Shaping a nanobody against Cas2

The starting design is a 125-residue nanobody directed at the CRISPR-associated endoribonuclease Cas2 from Ignavibacteria. Every structure and outcome described here comes from a structural model, so the effects are plausible predictions that have not been checked by experiment.

Target sequence: MLVVVSYDVSTKTKSGQKRLKKVAETCLNFGIRAQYSVFECIVDPGQWEILKHELLSIYNPEEDNLRFYFLGSNWQNRVENYGVSKNLKADDPFII

Starting nanobody: QVQLVESGGGVVQTGDSLMLSCTVSGHDLINVLMGWFRQTPRKQREFVAAIRVTDDKEIYGNSVKGRFTVSRDNAKNMVYLRMNSLKPEDTAVYFCAVHELNSDPSVLVPLKSYWGQGTQVTVSS

Folding the sequences together gives this model.
């Protein structure tokens, strides 16, 4: 299934910058960084439990917000991407 | 091909300890999570614990944190689950798993997961 992770964090502090870096690194184990604070992850239910657990251990619930959007297994028709691309569509692999 | 074989399951009493082992063959285990899930007959498979092989970071489910320990032996391609202070609620079939992690952050592709056959753990009152 595709899970979109949106992370709202202030980068005005070094602590916030470190948390964003850790969230990005964690999400990139399962997907791509679609925007600066938006990640697209393809996970099965087991991988999702691991990813969720890691993300909840990183964020600061007093300062940050995490949002998860579950687009399901048939997600290709539910994501549209336009403009200068730093994000690849999930069904458009550039793997050799 | 890739095979995962669990051992060490059995019947124990409340408060006992038990260690599960899993041998992995046919995979290089370079950029993976190795870990454990469990299933009861009427619930979805639950995450128990995992270890990331690149930095040995351990990840635990909330229901087992502080009681269970995940570890691995790289030379033997093995992952372990040490279960302490066992409760009747820990009764389940325990599955070994290997999850491939993304090596190229510019490409969004499905990642493979590999599963063992499972080993029964039963905790009596």
């Amino acid at each position: 299934m595709l899970v979109v992770v949106s992370y709202d964090v202030s980068t005005k502090t070094k602590s916030g910058q470190k948390r964003l870096k850790k969230v990005a690194e964690t999400c990139l184990n399962f997907g791509i960084r679609a925007q600066y604070s938006v990640f697209e992850c393809i996970v099965d239910p087991g991988q999702w439990e691991i990813l969720k657990h890691e993300l909840l251990s990183i964020y600061n619930p007093e300062e940050d917000n995490l949002r998860f959007y579950f687009l399901g297994s048939n997600w290709q028709n539910r994501v549209e991407n336009y403009g200068v691309s730093k994000n690849l569509k999930a069904d458009d692999p550039f793997i050799i | 091909q890739v095979q995962l074989v669990e051992s060490g399951g059995g019947v124990v009493q409340t408060g006992d300890s038990l260690m599960l082992s899993c041998t992995v063959s046919g995979h290089d285990l370079i950029n993976v999570l190795m870990g454990w899930f469990r299933q009861t007959p009427r619930k979805q498979r639950e995450f128990v614990a995992a270890i990331r092989v690149t930095d040995d970071k351990e990840i635990y489910g909330n229901s087992v944190k502080g009681r269970f320990t995940v570890s691995r032996d790289n030379a033997k391609n093995m992952v372990y689950l040490r279960m302490n202070s066992l409760k009747p609620e820990d009764t389940a079939v325990y599955f070994c798993a290997v999850h491939e992690l993304n090596s190229d952050p510019s490409v969004l592709v499905p990642l493979k997961s590999y599963w063992g056959q499972g080993t029964q753990v039963t905790v009596s009152s």

Numbering runs sequentially along each chain and follows no antibody scheme. The nanobody's framework and CDR2 lie against a target helix: binder Phe37 and Phe47 rest on target Ile50, while binder Arg52 and Lys57 form salt bridges with target Glu54. CDR3 covers target Leu28, Asn29 and Phe30 on another helix, the strand residues Ile32, Glu40 and Ile42, and Asp44 in a loop. Binder Asn102 hydrogen-bonds to the backbone of target Leu28, Asn29 and Gly31. All mutations are in the nanobody, and each mutant is built from and compared with the incumbent, the best design so far.

What do Leu101Phe and Pro105Ile, both in CDR3, do to the starting design? They are expected to hurt badly. Leu101 lies against target Asn29 and Phe30, and Pro105 against target Leu28, but the mutant has no reliable docking position. An aromatic ring may be too bulky at 101, or removing proline may loosen the loop; the pair cannot separate these possibilities.

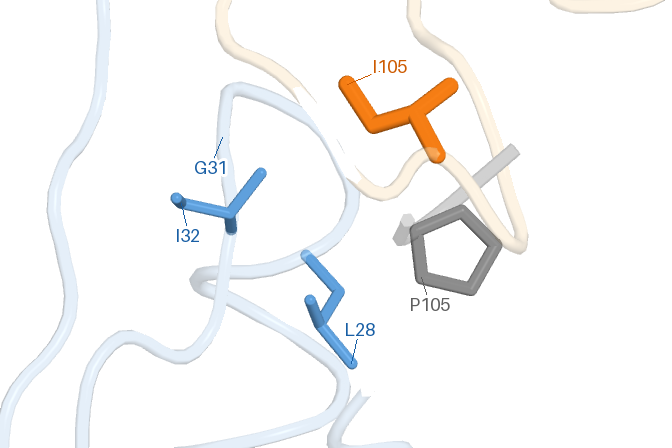
Pro105Ile is shown near target Leu28, Gly31 and Ile32, with the old side chain gray, the new one orange and target residues blue. In every panel, a dashed line is a polar contact in that particular model; the description keeps to bonds found in a majority of the models.

How does Ala50Val in CDR2 fare alongside Leu101Tyr in CDR3? The modelled interface deteriorates sharply. Binder Ala50 only grazes target Ile50, whereas Leu101 sits on target Asn29 and Phe30, and again the mutant cannot be placed with confidence. Both aromatic replacements at 101 share this result, which suggests limited room, though each has a companion mutation.

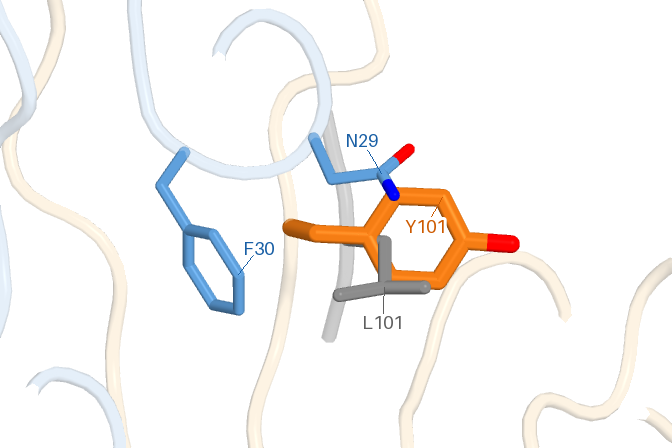
Leu101Tyr is shown with target Asn29 and Phe30.

What follows from Ser106Met and Ser113His in CDR3? This mutant is predicted to bind more weakly. Ser106 brushes target Ile32, while methionine reaches target Asn87. Ser113 hydrogen-bonds to both target Asp44 and Gln47; histidine presses against Asp44 and keeps that bond, but loses the one to Gln47. A small hydroxyl may be better shaped to serve both partners.

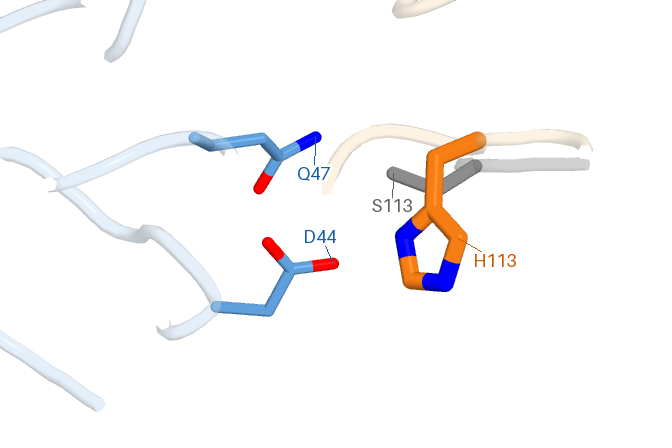
Ser113His is shown with target Asp44 and Gln47.

Suppose Thr54Ser in CDR2 joins His99Phe and Pro105Lys in CDR3: what then? The modelled interface improves, and this mutant becomes the incumbent, carrying all three mutations forward. Binder position 54 makes no lasting contact either way. Phe99 keeps histidine's contacts with target Gln47 and Ile50 and adds Gly46, plausibly because a larger, nonpolar ring suits the flat patch a glycine leaves on a helix. Lys105 still lies against target Leu28 and now hydrogen-bonds to its backbone. Either gain could account for the result.

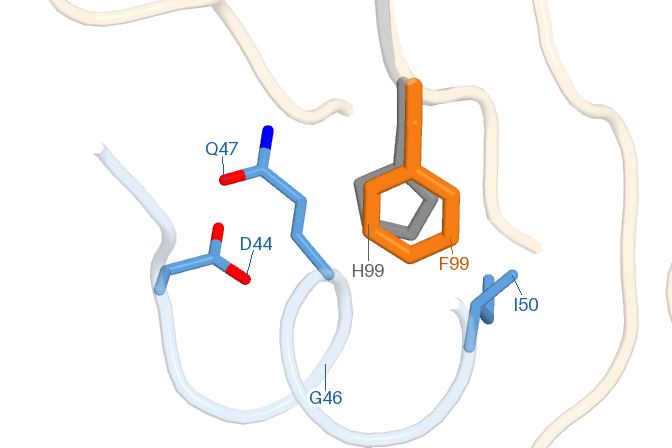
His99Phe is shown with target Asp44, Gly46, Gln47 and Ile50.

What happens with Leu33Ile in CDR1 plus Phe99Ser and Leu111Tyr in CDR3? The mutant is predicted to bind far more weakly, and no dependable pose emerges. In the incumbent, Leu33 contacts target Phe30 and Ile50, while Leu111 contacts target Phe30 and makes a backbone hydrogen bond to Gln47. Serine is too short to cover target Gly46, Gln47 and Ile50 as Phe99 does, and tyrosine may crowd position 111, but the blame cannot be divided.

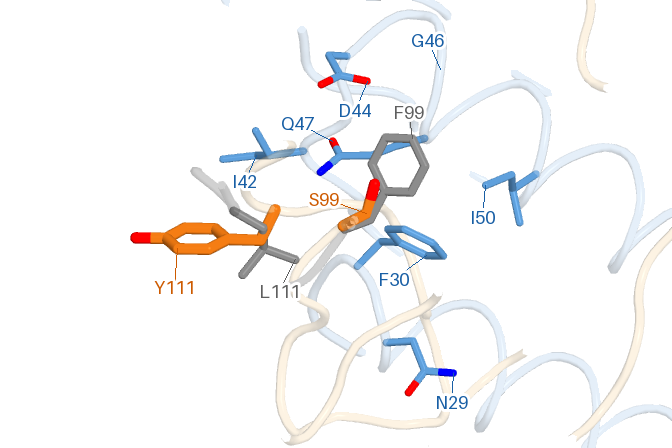
Phe99Ser and Leu111Tyr, laid onto the earlier design's pose, are shown with target Asn29, Phe30, Ile42, Asp44, Gly46, Gln47 and Ile50.

How do Leu101Asn and Val107Met in CDR3 compare with the incumbent? They are expected to hurt a great deal. Asn101 stays against target Asn29 but loses Phe30, while position 107 only skims target Ile32 with either side chain. Taken with the aromatic replacements, this suggests that 101 needs both leucine's moderate size and its hydrophobic character.

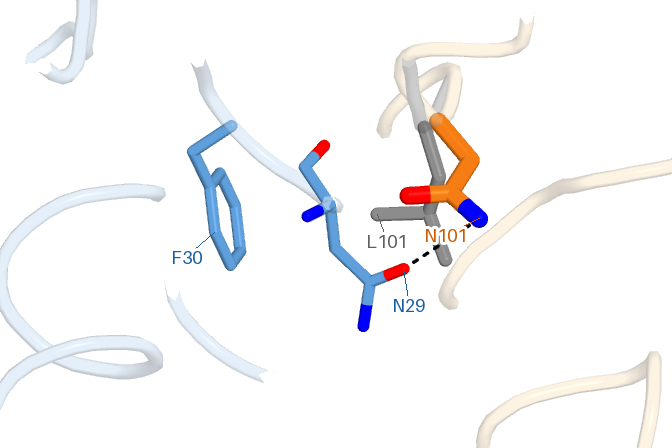
Leu101Asn is shown with target Asn29 and Phe30.

What is the effect of Leu33Tyr in CDR1 with Phe99Val and Val107Gln in CDR3? Predicted binding is much weaker. Tyr33 keeps target Ile50 and trades Phe30 for contact and a hydrogen bond with Glu54. Val99 retains target Gln47 and Ile50 but no longer reaches Gly46, and Gln107 remains marginal at target Ile32. Reduced coverage of the helix at 99 is one plausible cause, and the new hydrogen bond does not rescue the combination.

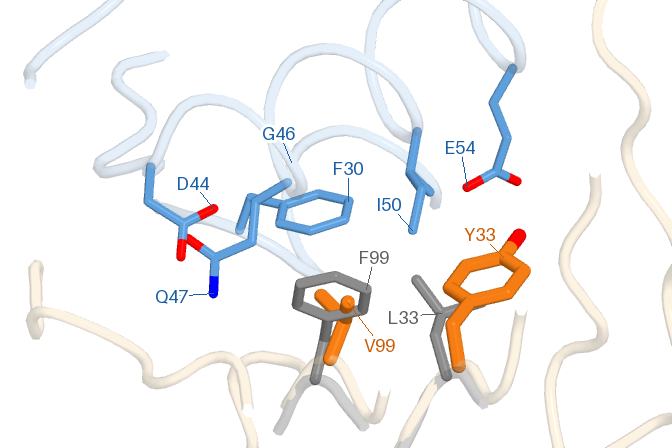
Phe99Val and Leu33Tyr are shown with target Phe30, Asp44, Gly46, Gln47, Ile50 and Glu54.

Where do Ile59Thr in CDR2 and Ser106Arg and Ser113Leu in CDR3 lead? The modelled interface deteriorates markedly. Thr59 keeps target Glu54 and adds His53, and Arg106 rests on target Asn87, which serine only approaches. Leu113 touches target Asp44 and Gln47 but cannot form serine's side-chain hydrogen bonds. Covering those polar groups without satisfying them is probably costly.

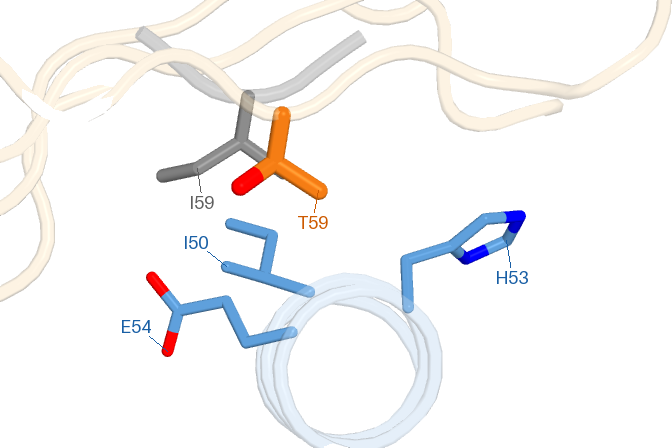
Ile59Thr is shown with target Ile50, His53 and Glu54.

What about Ser103Thr and Pro110Glu in CDR3? The modelled interface is essentially unchanged in quality, so the incumbent stays. Position 103 has no persistent target contact, and Glu110 lies against target Ile42 as proline does. Binder Tyr60 also picks up a backbone hydrogen bond to target His53, with no net benefit. These two positions appear to allow some variation.

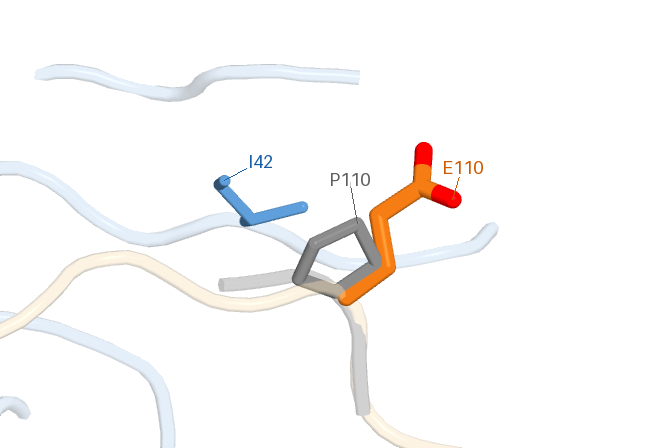
Pro110Glu is shown with target Ile42.

How does Leu33Ile in CDR1 combine with Leu111Ile and Lys112Arg in CDR3? These mutations are expected to hurt. Ile33 holds target Ile50 but loses Phe30. Ile111 keeps target Phe30 and the backbone bond to Gln47, and now also leans on Gln47, while position 112 stays at that residue's fringe. Binder Ile59 gains target His53. With more contacts gained than lost, they offer no clear explanation.

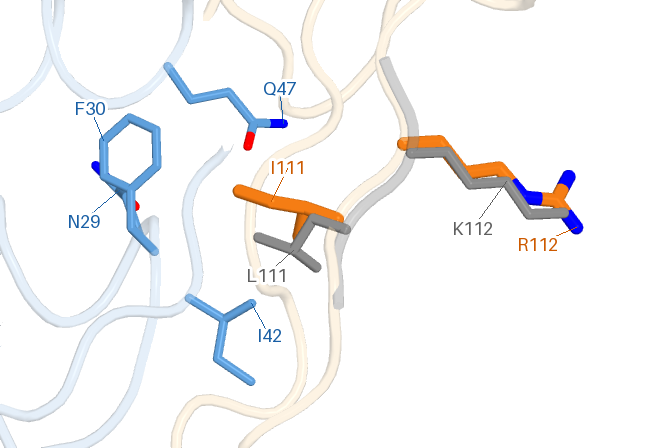
Leu111Ile and Lys112Arg are shown with target Asn29, Phe30, Ile42 and Gln47.

What results from Arg52Leu in CDR2 and Phe99Met in CDR3? The mutant is predicted to bind much more weakly, and its placement on the target becomes uncertain. Leucine cannot reproduce Arg52's salt bridge with target Glu54, and flexible methionine may cover target Gly46, Gln47 and Ile50 less well than a flat ring. Either loss could be responsible.

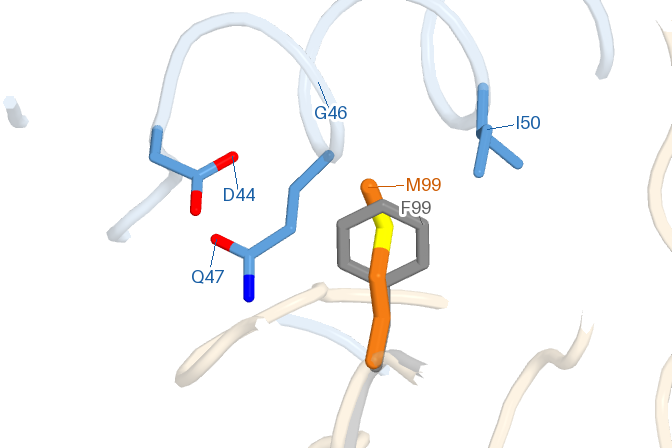
Phe99Met, laid onto the earlier design's pose, is shown with target Asp44, Gly46, Gln47 and Ile50.

What comes of Leu33Thr in CDR1 and Ser113Thr in CDR3? This mutant is predicted to bind more tightly and becomes the incumbent, so both mutations are kept. Thr113 preserves the hydrogen bonds to target Asp44 and Gln47, and its branching may steady the hydroxyl. Thr33 gives up leucine's contact with target Phe30 and only grazes Ile50 and Glu54, so close contact at 33 appears dispensable. Binder Lys57 gains a hydrogen bond to target Ser57. Neither mutation can be credited alone.

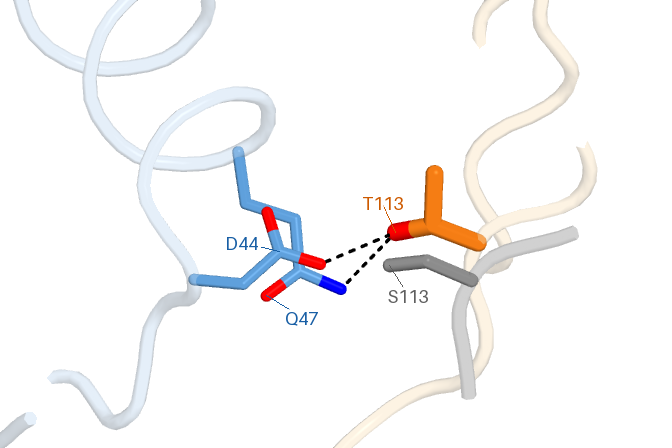
Ser113Thr is shown with target Asp44 and Gln47.

How does the new incumbent respond to Ile59Thr in CDR2 with Asn102Asp and Leu111Val in CDR3? The modelled interface deteriorates severely, leaving no credible pose. Ile59 now spans target Ile50, His53 and Glu54, and Leu111 rests on target Phe30; both replacements are smaller. Asn102 bonds to the backbone of target Leu28, Asn29 and Gly31. Aspartate lacks its side-chain hydrogen donor and may face backbone carbonyls with a negative charge, a plausible cause that this mutant does not isolate.

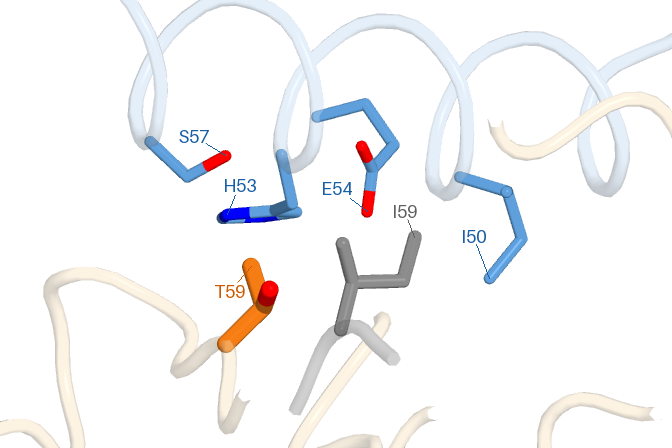
Ile59Thr is shown with target Ile50, His53, Glu54 and Ser57.

What do Ile59Ser in CDR2 and Thr113Val in CDR3 bring? They are expected to hurt substantially. Ser59 loses target Ile50 and scarcely reaches His53 and Glu54. Val113 has threonine's shape without its hydroxyl, and merely touches target Gln47, forfeiting the bonds to it and Asp44. The nanobody shifts, and binder Phe37 loses target Glu49. Weakening two separate footholds probably explains the movement.

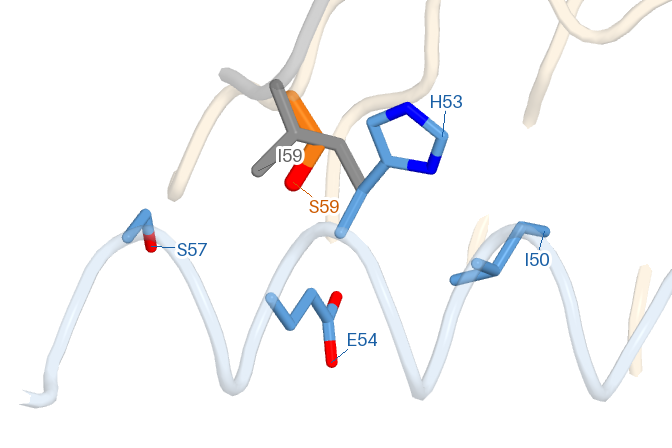
Ile59Ser is shown with target Ile50, His53, Glu54 and Ser57.

How do Ile59Met in CDR2 and Val107Pro and Leu111Ser in CDR3 perform? Weaker binding is predicted. Met59 keeps only target Glu54, while Pro107 makes firmer contact with target Ile32. Ser111 retains the backbone bond to target Gln47 but loses Phe30. Binder Lys105 also loses its contact with target Leu28 and a hydrogen bond to Asn29, and binder Leu108 loses target Cys41, suggesting that CDR3 settles less snugly.

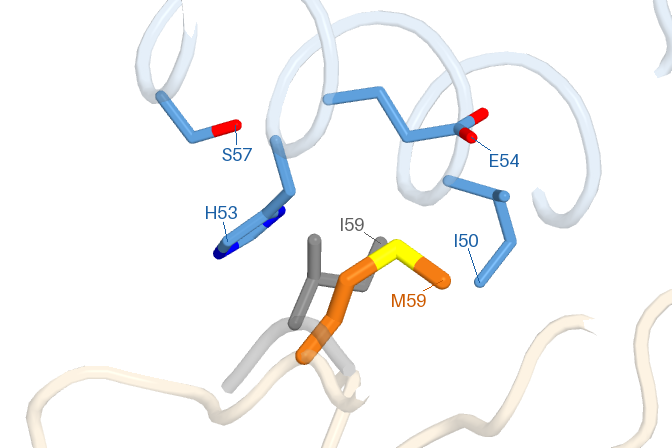
Ile59Met is shown with target Ile50, His53, Glu54 and Ser57.

What is the outcome of Ser106Gln, Leu108Glu and Leu111Gly in CDR3? The mutant is predicted to bind far more weakly. Leu108 nestles among target Gly31, Glu40, Cys41, Ile42 and Trp75, whereas glutamate just brushes Ile42, probably because its charge suits neither this largely nonpolar pocket nor nearby Glu40. Gly111 keeps the backbone bond to target Gln47 but loses Phe30, and Gln106 has no steady contact. Binder Asn102 gains target Phe30, which does not compensate.

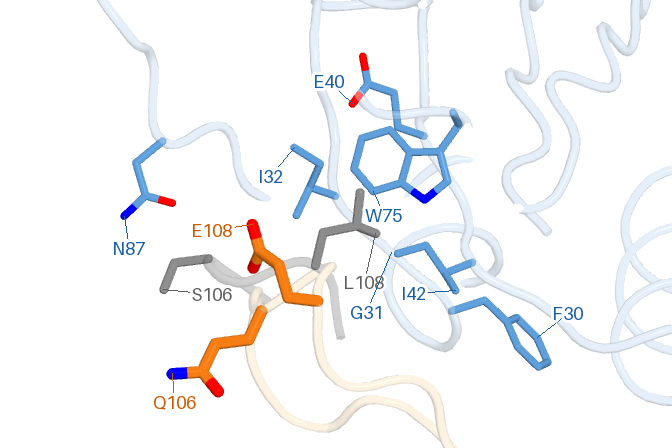
Leu108Glu and Ser106Gln are shown with target Phe30, Gly31, Ile32, Glu40, Ile42, Trp75 and Asn87.

The best design overall carries Leu33Thr, Thr54Ser, His99Phe, Pro105Lys and Ser113Thr. It is predicted to bind far more tightly than the starting nanobody, although confidence in its modelled interface is only moderate.

Final nanobody: QVQLVESGGGVVQTGDSLMLSCTVSGHDLINVTMGWFRQTPRKQREFVAAIRVSDDKEIYGNSVKGRFTVSRDNAKNMVYLRMNSLKPEDTAVYFCAVFELNSDKSVLVPLKTYWGQGTQVTVSS

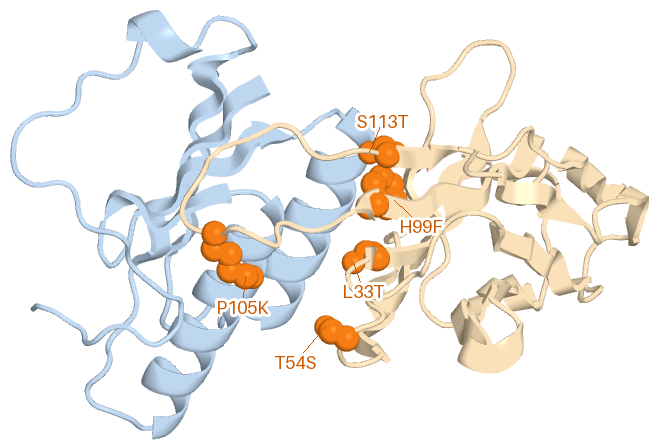
The whole final complex is shown with the target pale blue, the binder pale orange and side chains that differ from the start as orange spheres.

Because the mutations come in groups, the preferences at individual positions are inferences. Along the target helix from Gly46 to Glu54, the predictions favor hydrophobic cover from binder Phe37, Phe47, Ile59 and Phe99, with positively charged Arg52 opposite target Glu54. In CDR3 they favor leucines at 101 and 111 against target Phe30, and at 108 in the pocket by target Ile42 and Trp75. Polar partners matter too: binder Asn102 and Lys105 suit the target's Leu28 to Gly31 stretch, and a small hydroxyl at 113 suits target Asp44 and Gln47.

The predictions disfavor aromatic or polar replacements at binder 101, smaller or flexible side chains at 99, negative charge at 102 or 108, loss of the charge at 52 or the hydroxyl at 113, and replacement of Ile59 or Leu111. Longer side chains at 106 show no benefit, while 33 can be small and 103 and 110 appear more forgiving.